Q: The target is a YchJ-like middle NTF2-like domain-containing protein from Alteromonadaceae.

Target sequence: MNCYCCSNKPYSECCEPKHKALVVSESAEALMRSRYSAYCTGDWRYILNTYAKAQRETLTEDALRESAAGTKWLYLAIVTQSNSSSPQPGLQAQVEFKAFYALKHKLYLMHETSDFVVEDNEWRYTTGVMHPDTDIVKVGRNDACFCHSGKKFKQCCLKRI

Starting minibinder: SREARRLRRLRRELERRVAEVEREMEELRGQPLGEEVLRDFAERLSAMMKALMFNLELEGPLRRRVRRLNRRAVRRAAEYYRRHGHHHHFHQ

Folding the sequences together gives this model.
């Protein structure tokens, strides 16, 4: 099956090895994609373990599960990133993404620039800032789908809302 | 109901947090602000936006207020980075 992170790679060749702790993420983008996939699969331990230490200390798996309850992630697009570097002590990175999700039959855009640091020679997520267009969105039934499938919304992601 | 009580409690909590950030931003009006302070405001407001987005029944005035303040904080942080040559992608 194609990976949840919308990379167009099989899950087994994209995010699954990271979730199984077989490899570390090769870049901040790869970490971001693997965390997005973990939200899709409900792997809250992976989400917690990939936070930087300071942020991790304020979170629990149960709190993460509760906050994400009812959310259906539909599409992820990477807008830009500051670098593609492998994790080396002292490095930082930013990844800007757009994620579309459904909650209670409404469509939302989350547009975030996420910050990443290196801890224990692995990329870790710290925090992010939301762009002003983060909000509920309206997409016409006959508009091209935001997932770039080439289909109209009504024949594509609307079915999943 | 239990869900309605939970949402009212969350709304009151978010209202307190928004007012706190807004008060802090007002207290610092006219002062030169460094990267750390501007980033702190943007991150706190962004966390509140996430909480609002995942709890749809908290829509309306609170969401609009948080979004307005977040926009201000993000824009100021982006202007700071632009002037000082540090490249962090805060969008306006």
């Amino acid at each position: 099956m194609n990976c949840y992170c919308c990379s167009n790679k099989p899950y087994s060749e994209c995010c699954e090895p990271k979730h199984k702790a077989l490899v570390v993420s090769e870049s901040a983008e790869a970490l971001m994609r693997s965390r997005y996939s973990a939200y899709c699969t409900g792997d809250w331990r992976y989400i917690l373990n990939t936070y930087a230490k300071a942020q991790r200390e304020t979170l629990t798996e149960d709190a993460l599960r509760e906050s994400a309850a009812g959310t259906k992630w539909l599409y992820l697009a990477i807008v830009t990133q500051s670098n593609s570097s492998s994790p080396q002590p002292g490095l930082q990175a930013q990844v800007e993404f757009k994620a579309f999700y459904a909650l209670k039959h409404k469509l939302y855009l989350m547009h975030e620039t996420s910050d990443f640091v290196v801890e224990d020679n692995e990329w870790r997520y710290t925090t992010g800032v939301m762009h002003p267009d983060t909000d509920i969105v309206k997409v016409g039934r006959n508009d091209a789908c935001f997932c770039h499938s080439g289909k109209k919304f009504k024949q594509c992601c609307l079915k999943r809302i | 109901s239990r869900e309605a009580r939970r949402l009212r409690r969350l709304r009151r909590e978010l209202e307190r947090r928004v007012a706190e950030v807004e008060r802090e931003m007002e207290e610092l009006r006219g002062q030169p602000l460094g990267e750390e302070v501007l980033r702190d405001f943007a991150e706190r407001l962004s966390a509140m936006m996430k909480a609002l987005m995942f709890n749809l029944e908290l829509e309306g005035p609170l969401r609009r207020r948080v979004r307005r303040l977040n926009r201000r904080a993000v824009r100021r942080a982006a202007e700071y980075y632009r002037r000082h040559g540090h490249h962090h992608h805060f969008h306006q």

A: All structures and binding outcomes here are computed predictions rather than measurements.

Q: Is the mutant with binder Met53 to Trp, in helix 2, stronger or weaker than the parent sequence?

A: Far weaker, by prediction. Met53 nestles against target Tyr101, Tyr108, Met110 and Thr134, whereas the mutant has no reliable placement. The rigid indole is probably too bulky for a space that suits flexible methionine.

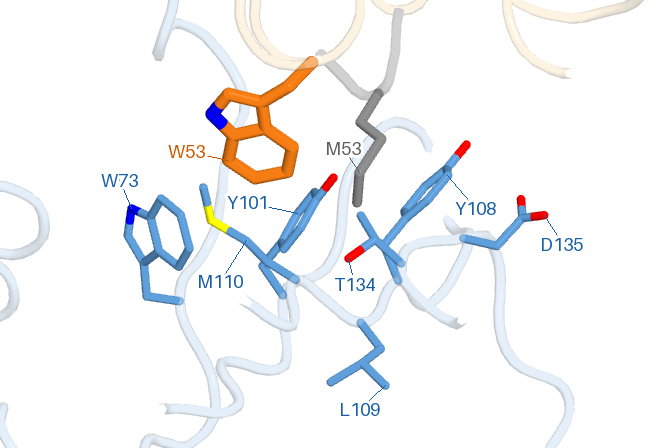
Met53 to Trp, old side chain gray and new orange, with target residues including Tyr101, Tyr108 and Met110 in blue. Throughout, dashed lines are the polar contacts of just the one model drawn; the text follows the consensus of the predictions, so the two can differ.

Q: Will Arg63 to Asp, in helix 3, let the binder engage more strongly?

A: No, predicted binding is about the same. The salt bridge to target Asp135 goes, as do hydrogen bonds from binder Glu43 to target Thr127 and binder Arg67 to the target's Pro132 backbone. These appear dispensable, but the edit is not kept.

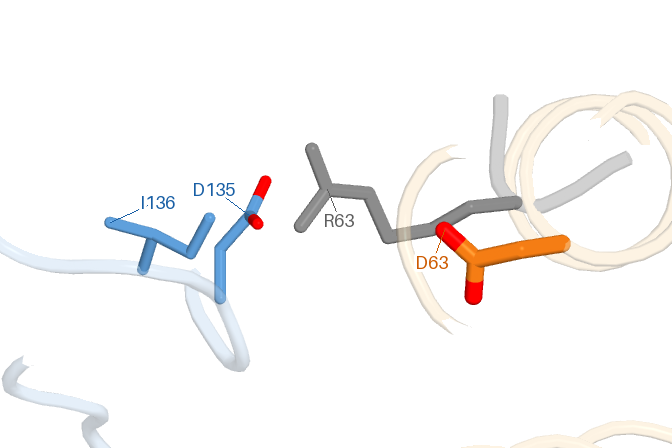
Arg63 to Asp, with target Asp135 and Ile136.

Q: Does binding drop with Lys50 to Asn, in helix 2?

A: Yes, it is predicted to drop sharply. Lys50 lies along target Met110 and Met130 and forms a salt bridge with target Glu112. Short, neutral asparagine likely does neither job, and no dependable complex emerges.

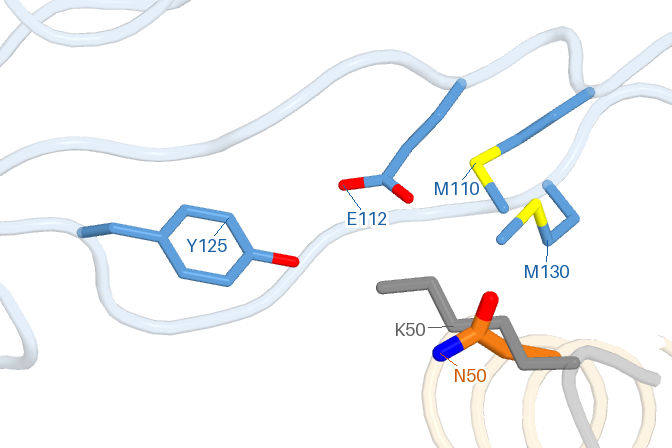
Lys50 to Asn, with target Met110, Glu112 and Met130.

Q: Does Leu56 to Phe, in the loop after helix 2, make a stronger binder or a weaker one?

A: Neither; modelled binding is equivalent. Leucine touches target Lys104 and Tyr108, while phenylalanine meets target Lys106 instead, apparently an even trade. The parent sequence stays.

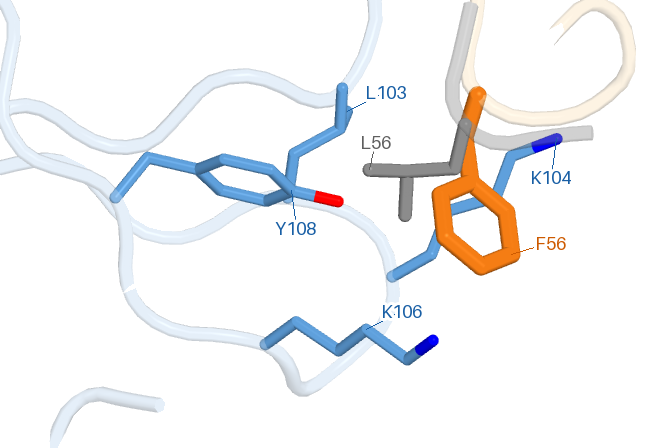
Leu56 to Phe, with target Lys104, Lys106 and Tyr108.

Q: Will Phe54 to Tyr, in helix 2, strengthen the binder's hold?

A: No, the expected hold is weaker. Phe54 sits among target Thr71, Trp73, Tyr101 and Met110. This largely nonpolar pocket may accommodate an added hydroxyl poorly, though the mutant's placement is too uncertain to show that.

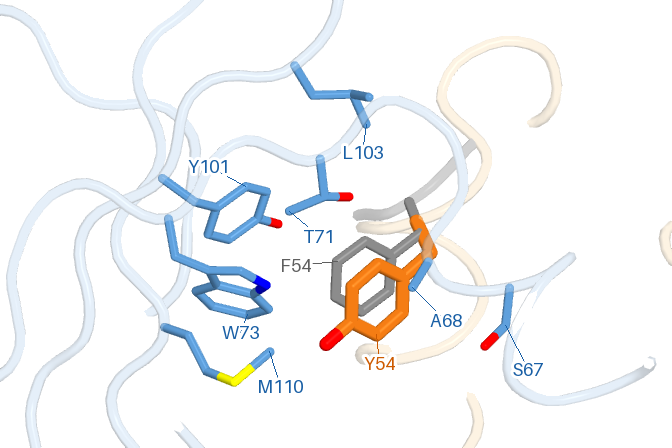
Phe54 to Tyr, with target Thr71, Trp73, Tyr101 and Met110.

Q: Take Arg67 to Asp, in helix 3. Does binding fall?

A: Yes, predicted binding falls steeply. Arg67 hydrogen-bonds to the target backbone at Pro132 and Thr134 and forms a salt bridge with target Asp135. Aspartate cannot donate those bonds and probably repels Asp135. The mutant finds no convincing fit.

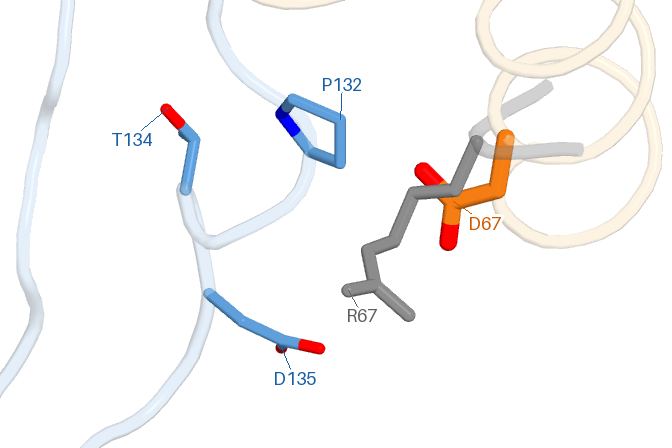
Arg67 to Asp, with target Pro132, Thr134 and Asp135.

Q: Which describes Glu43 to Gln, in helix 2: stronger or weaker?

A: Stronger, in the prediction. Glu43 hydrogen-bonds to target Thr127 but puts a negative charge near target Asp115. Neutral glutamine hydrogen-bonds to both, plausibly replacing repulsion with attraction. Binder Val74 also gains contact with target Pro132. This mutant becomes the parent sequence.

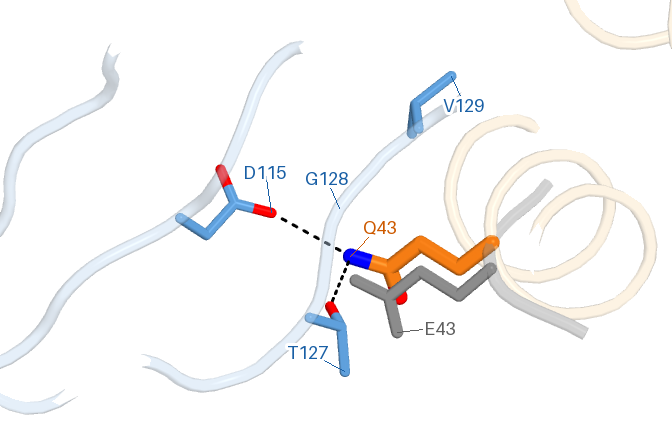
Glu43 to Gln, with target Asp115 and Thr127.

Q: Will Leu56 to Pro, in the loop, tighten binding?

A: Yes, modelled binding is far tighter. In this parent sequence, leucine touches target Leu103, Lys104 and Tyr108; proline retains Leu103 and Lys104. Binder Met53 picks up target Tyr108 and Asp135, while binder His89 loses its hydrogen bond to target Gln94. Since larger phenylalanine makes no difference, proline may help by restricting the loop's backbone to a suitable shape. The edit is carried forward.

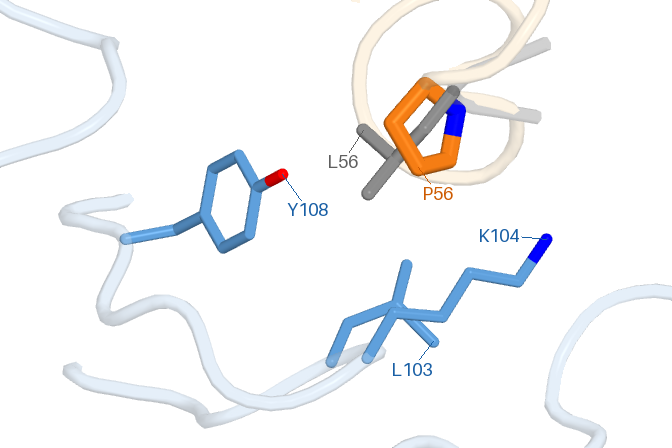
Leu56 to Pro, with target Leu103, Lys104 and Tyr108.

Q: Does binding drop with Phe90 to Ile, in the binder's tail?

A: No, it is predicted to hold steady. Neither side chain makes lasting target contact in this comparison, and Phe90 stays.

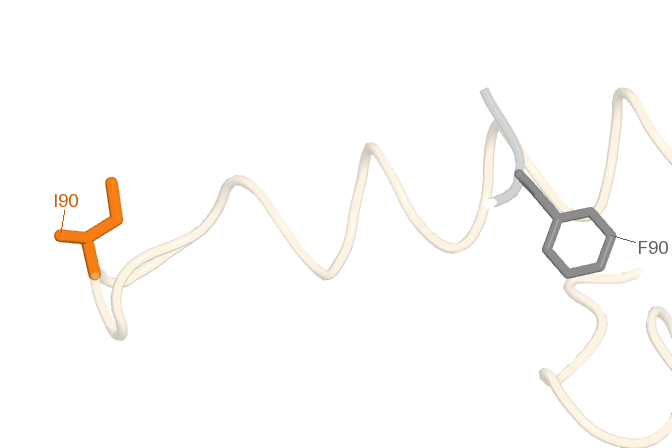
Phe90 to Ile, with the old binder overlaid on the new pose and no target residue close enough to draw.

Q: Is Gln92 to His, at the binder's C-terminus, stronger or weaker?

A: Neither, as computed. Both residues lack a stable target partner, so the imidazole seems to add nothing. The parent sequence is unchanged.

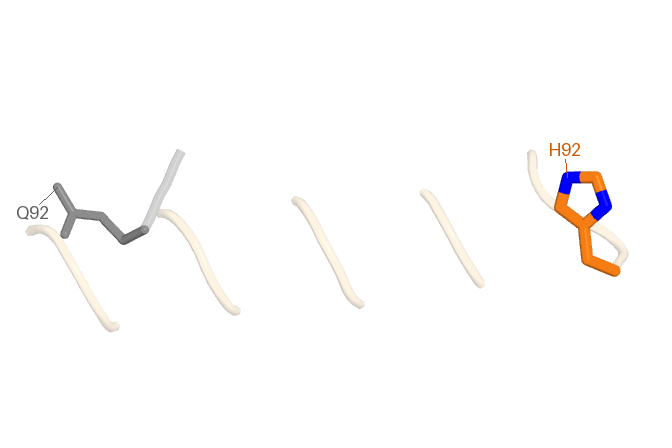
Gln92 to His, with the old binder overlaid on the new pose and no target residue nearby.

Q: Will Arg6 to Pro, in helix 1, improve engagement?

A: No, expected binding is similar. Arg6 only grazes target Glu66; proline loses that touch, and binder Pro56 loses contact with target Lys104. Proline can disrupt helices, but may be tolerated this near the chain's start. Arg6 remains.

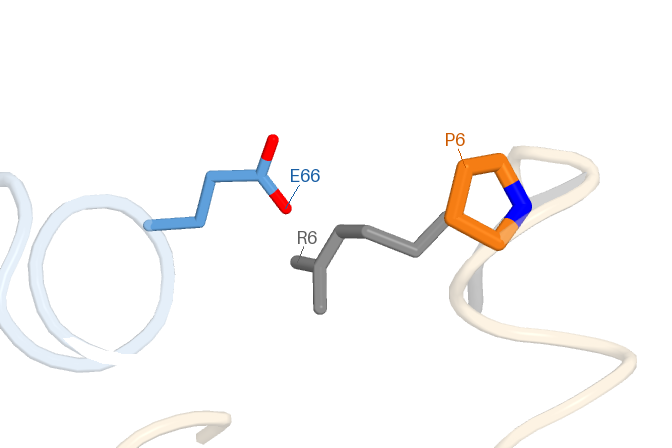
Arg6 to Pro, with target Glu66.

Q: Consider Ala77 to Leu, in helix 3. Does binding drop?

A: No, predicted binding climbs. Neither residue steadily touches the target, but binder Phe90 gains packing against target Thr113 and His131. The larger hydrophobic side chain may act indirectly, perhaps by helping position the tail. This edit joins the parent sequence.

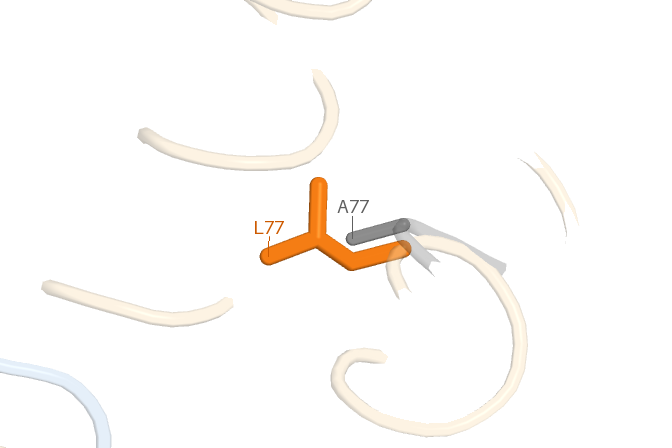
Ala77 to Leu, with no target residue close enough to draw.

Q: Is the Arg71 to Lys mutant, in helix 3, stronger or weaker?

A: Neither; the predictions are comparable. Both residues rest against target Pro132, suggesting that either long side chain can supply the packing. Arg71 is retained.

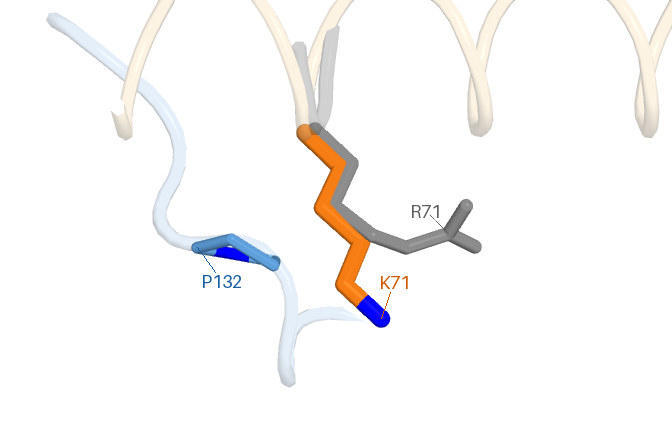
Arg71 to Lys, with target Pro132.

Q: Will Val18 to Ala, in helix 1, give a firmer grip?

A: No, the modelled grip is about as firm. Neither residue has a persistent target contact, which may be why trimming the side chain matters little. Val18 stays.

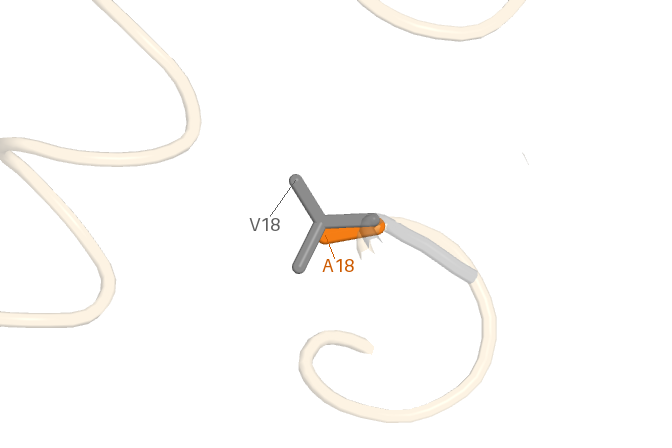
Val18 to Ala, with no target residue nearby.

Q: Does binding fall when Arg63 to Asp is made in the current parent sequence?

A: No, it again holds level in the prediction. This helix 3 position loses its salt bridge to target Asp135. Binder Met53 also loses packing with target Asp135, binder His89 its packing with target Gln94, and binder Arg67 its hydrogen bond to target Pro132. The contacts do not explain why this costs so little. The edit is not kept.

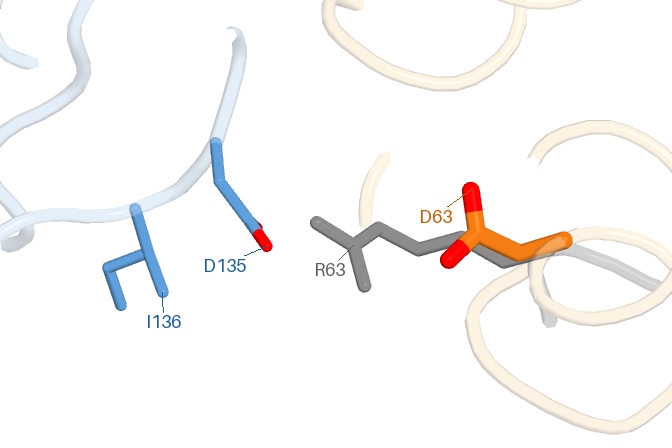
Arg63 to Asp, with target Asp135 and Ile136.

Q: Which design is best overall?

A: The one combining Glu43 to Gln, Leu56 to Pro and Ala77 to Leu. It is predicted to bind far better than the start, with a confidently modelled interface.

Final sequence: SREARRLRRLRRELERRVAEVEREMEELRGQPLGEEVLRDFAQRLSAMMKALMFNPELEGPLRRRVRRLNRRAVRRLAEYYRRHGHHHHFHQ

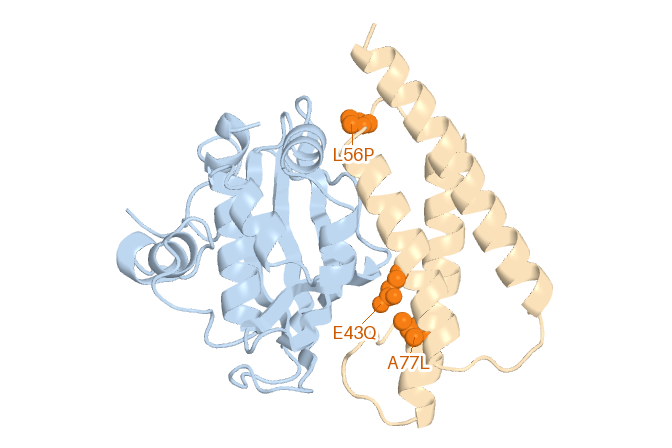
The whole final complex, target pale blue and binder pale orange, with side chains that differ from the start as orange spheres.

Q: What does this target want from a binder?

A: The predictions favor an interface carried by helices 2 and 3. On the binder, that means flexible, nonpolar Met53, the plain aromatic ring of Phe54, and long, positive Lys50 and Arg67 reaching target Glu112 and Asp135. They also favor a neutral amide at binder position 43, proline at 56 and leucine at 77, while positions 6, 18, 63, 71, 90 and 92 tolerate the edits tried. They argue against tryptophan's bulk at 53, a ring hydroxyl at 54, short, neutral asparagine at 50, and negative charge at 43 or 67, where the binder faces target aspartates.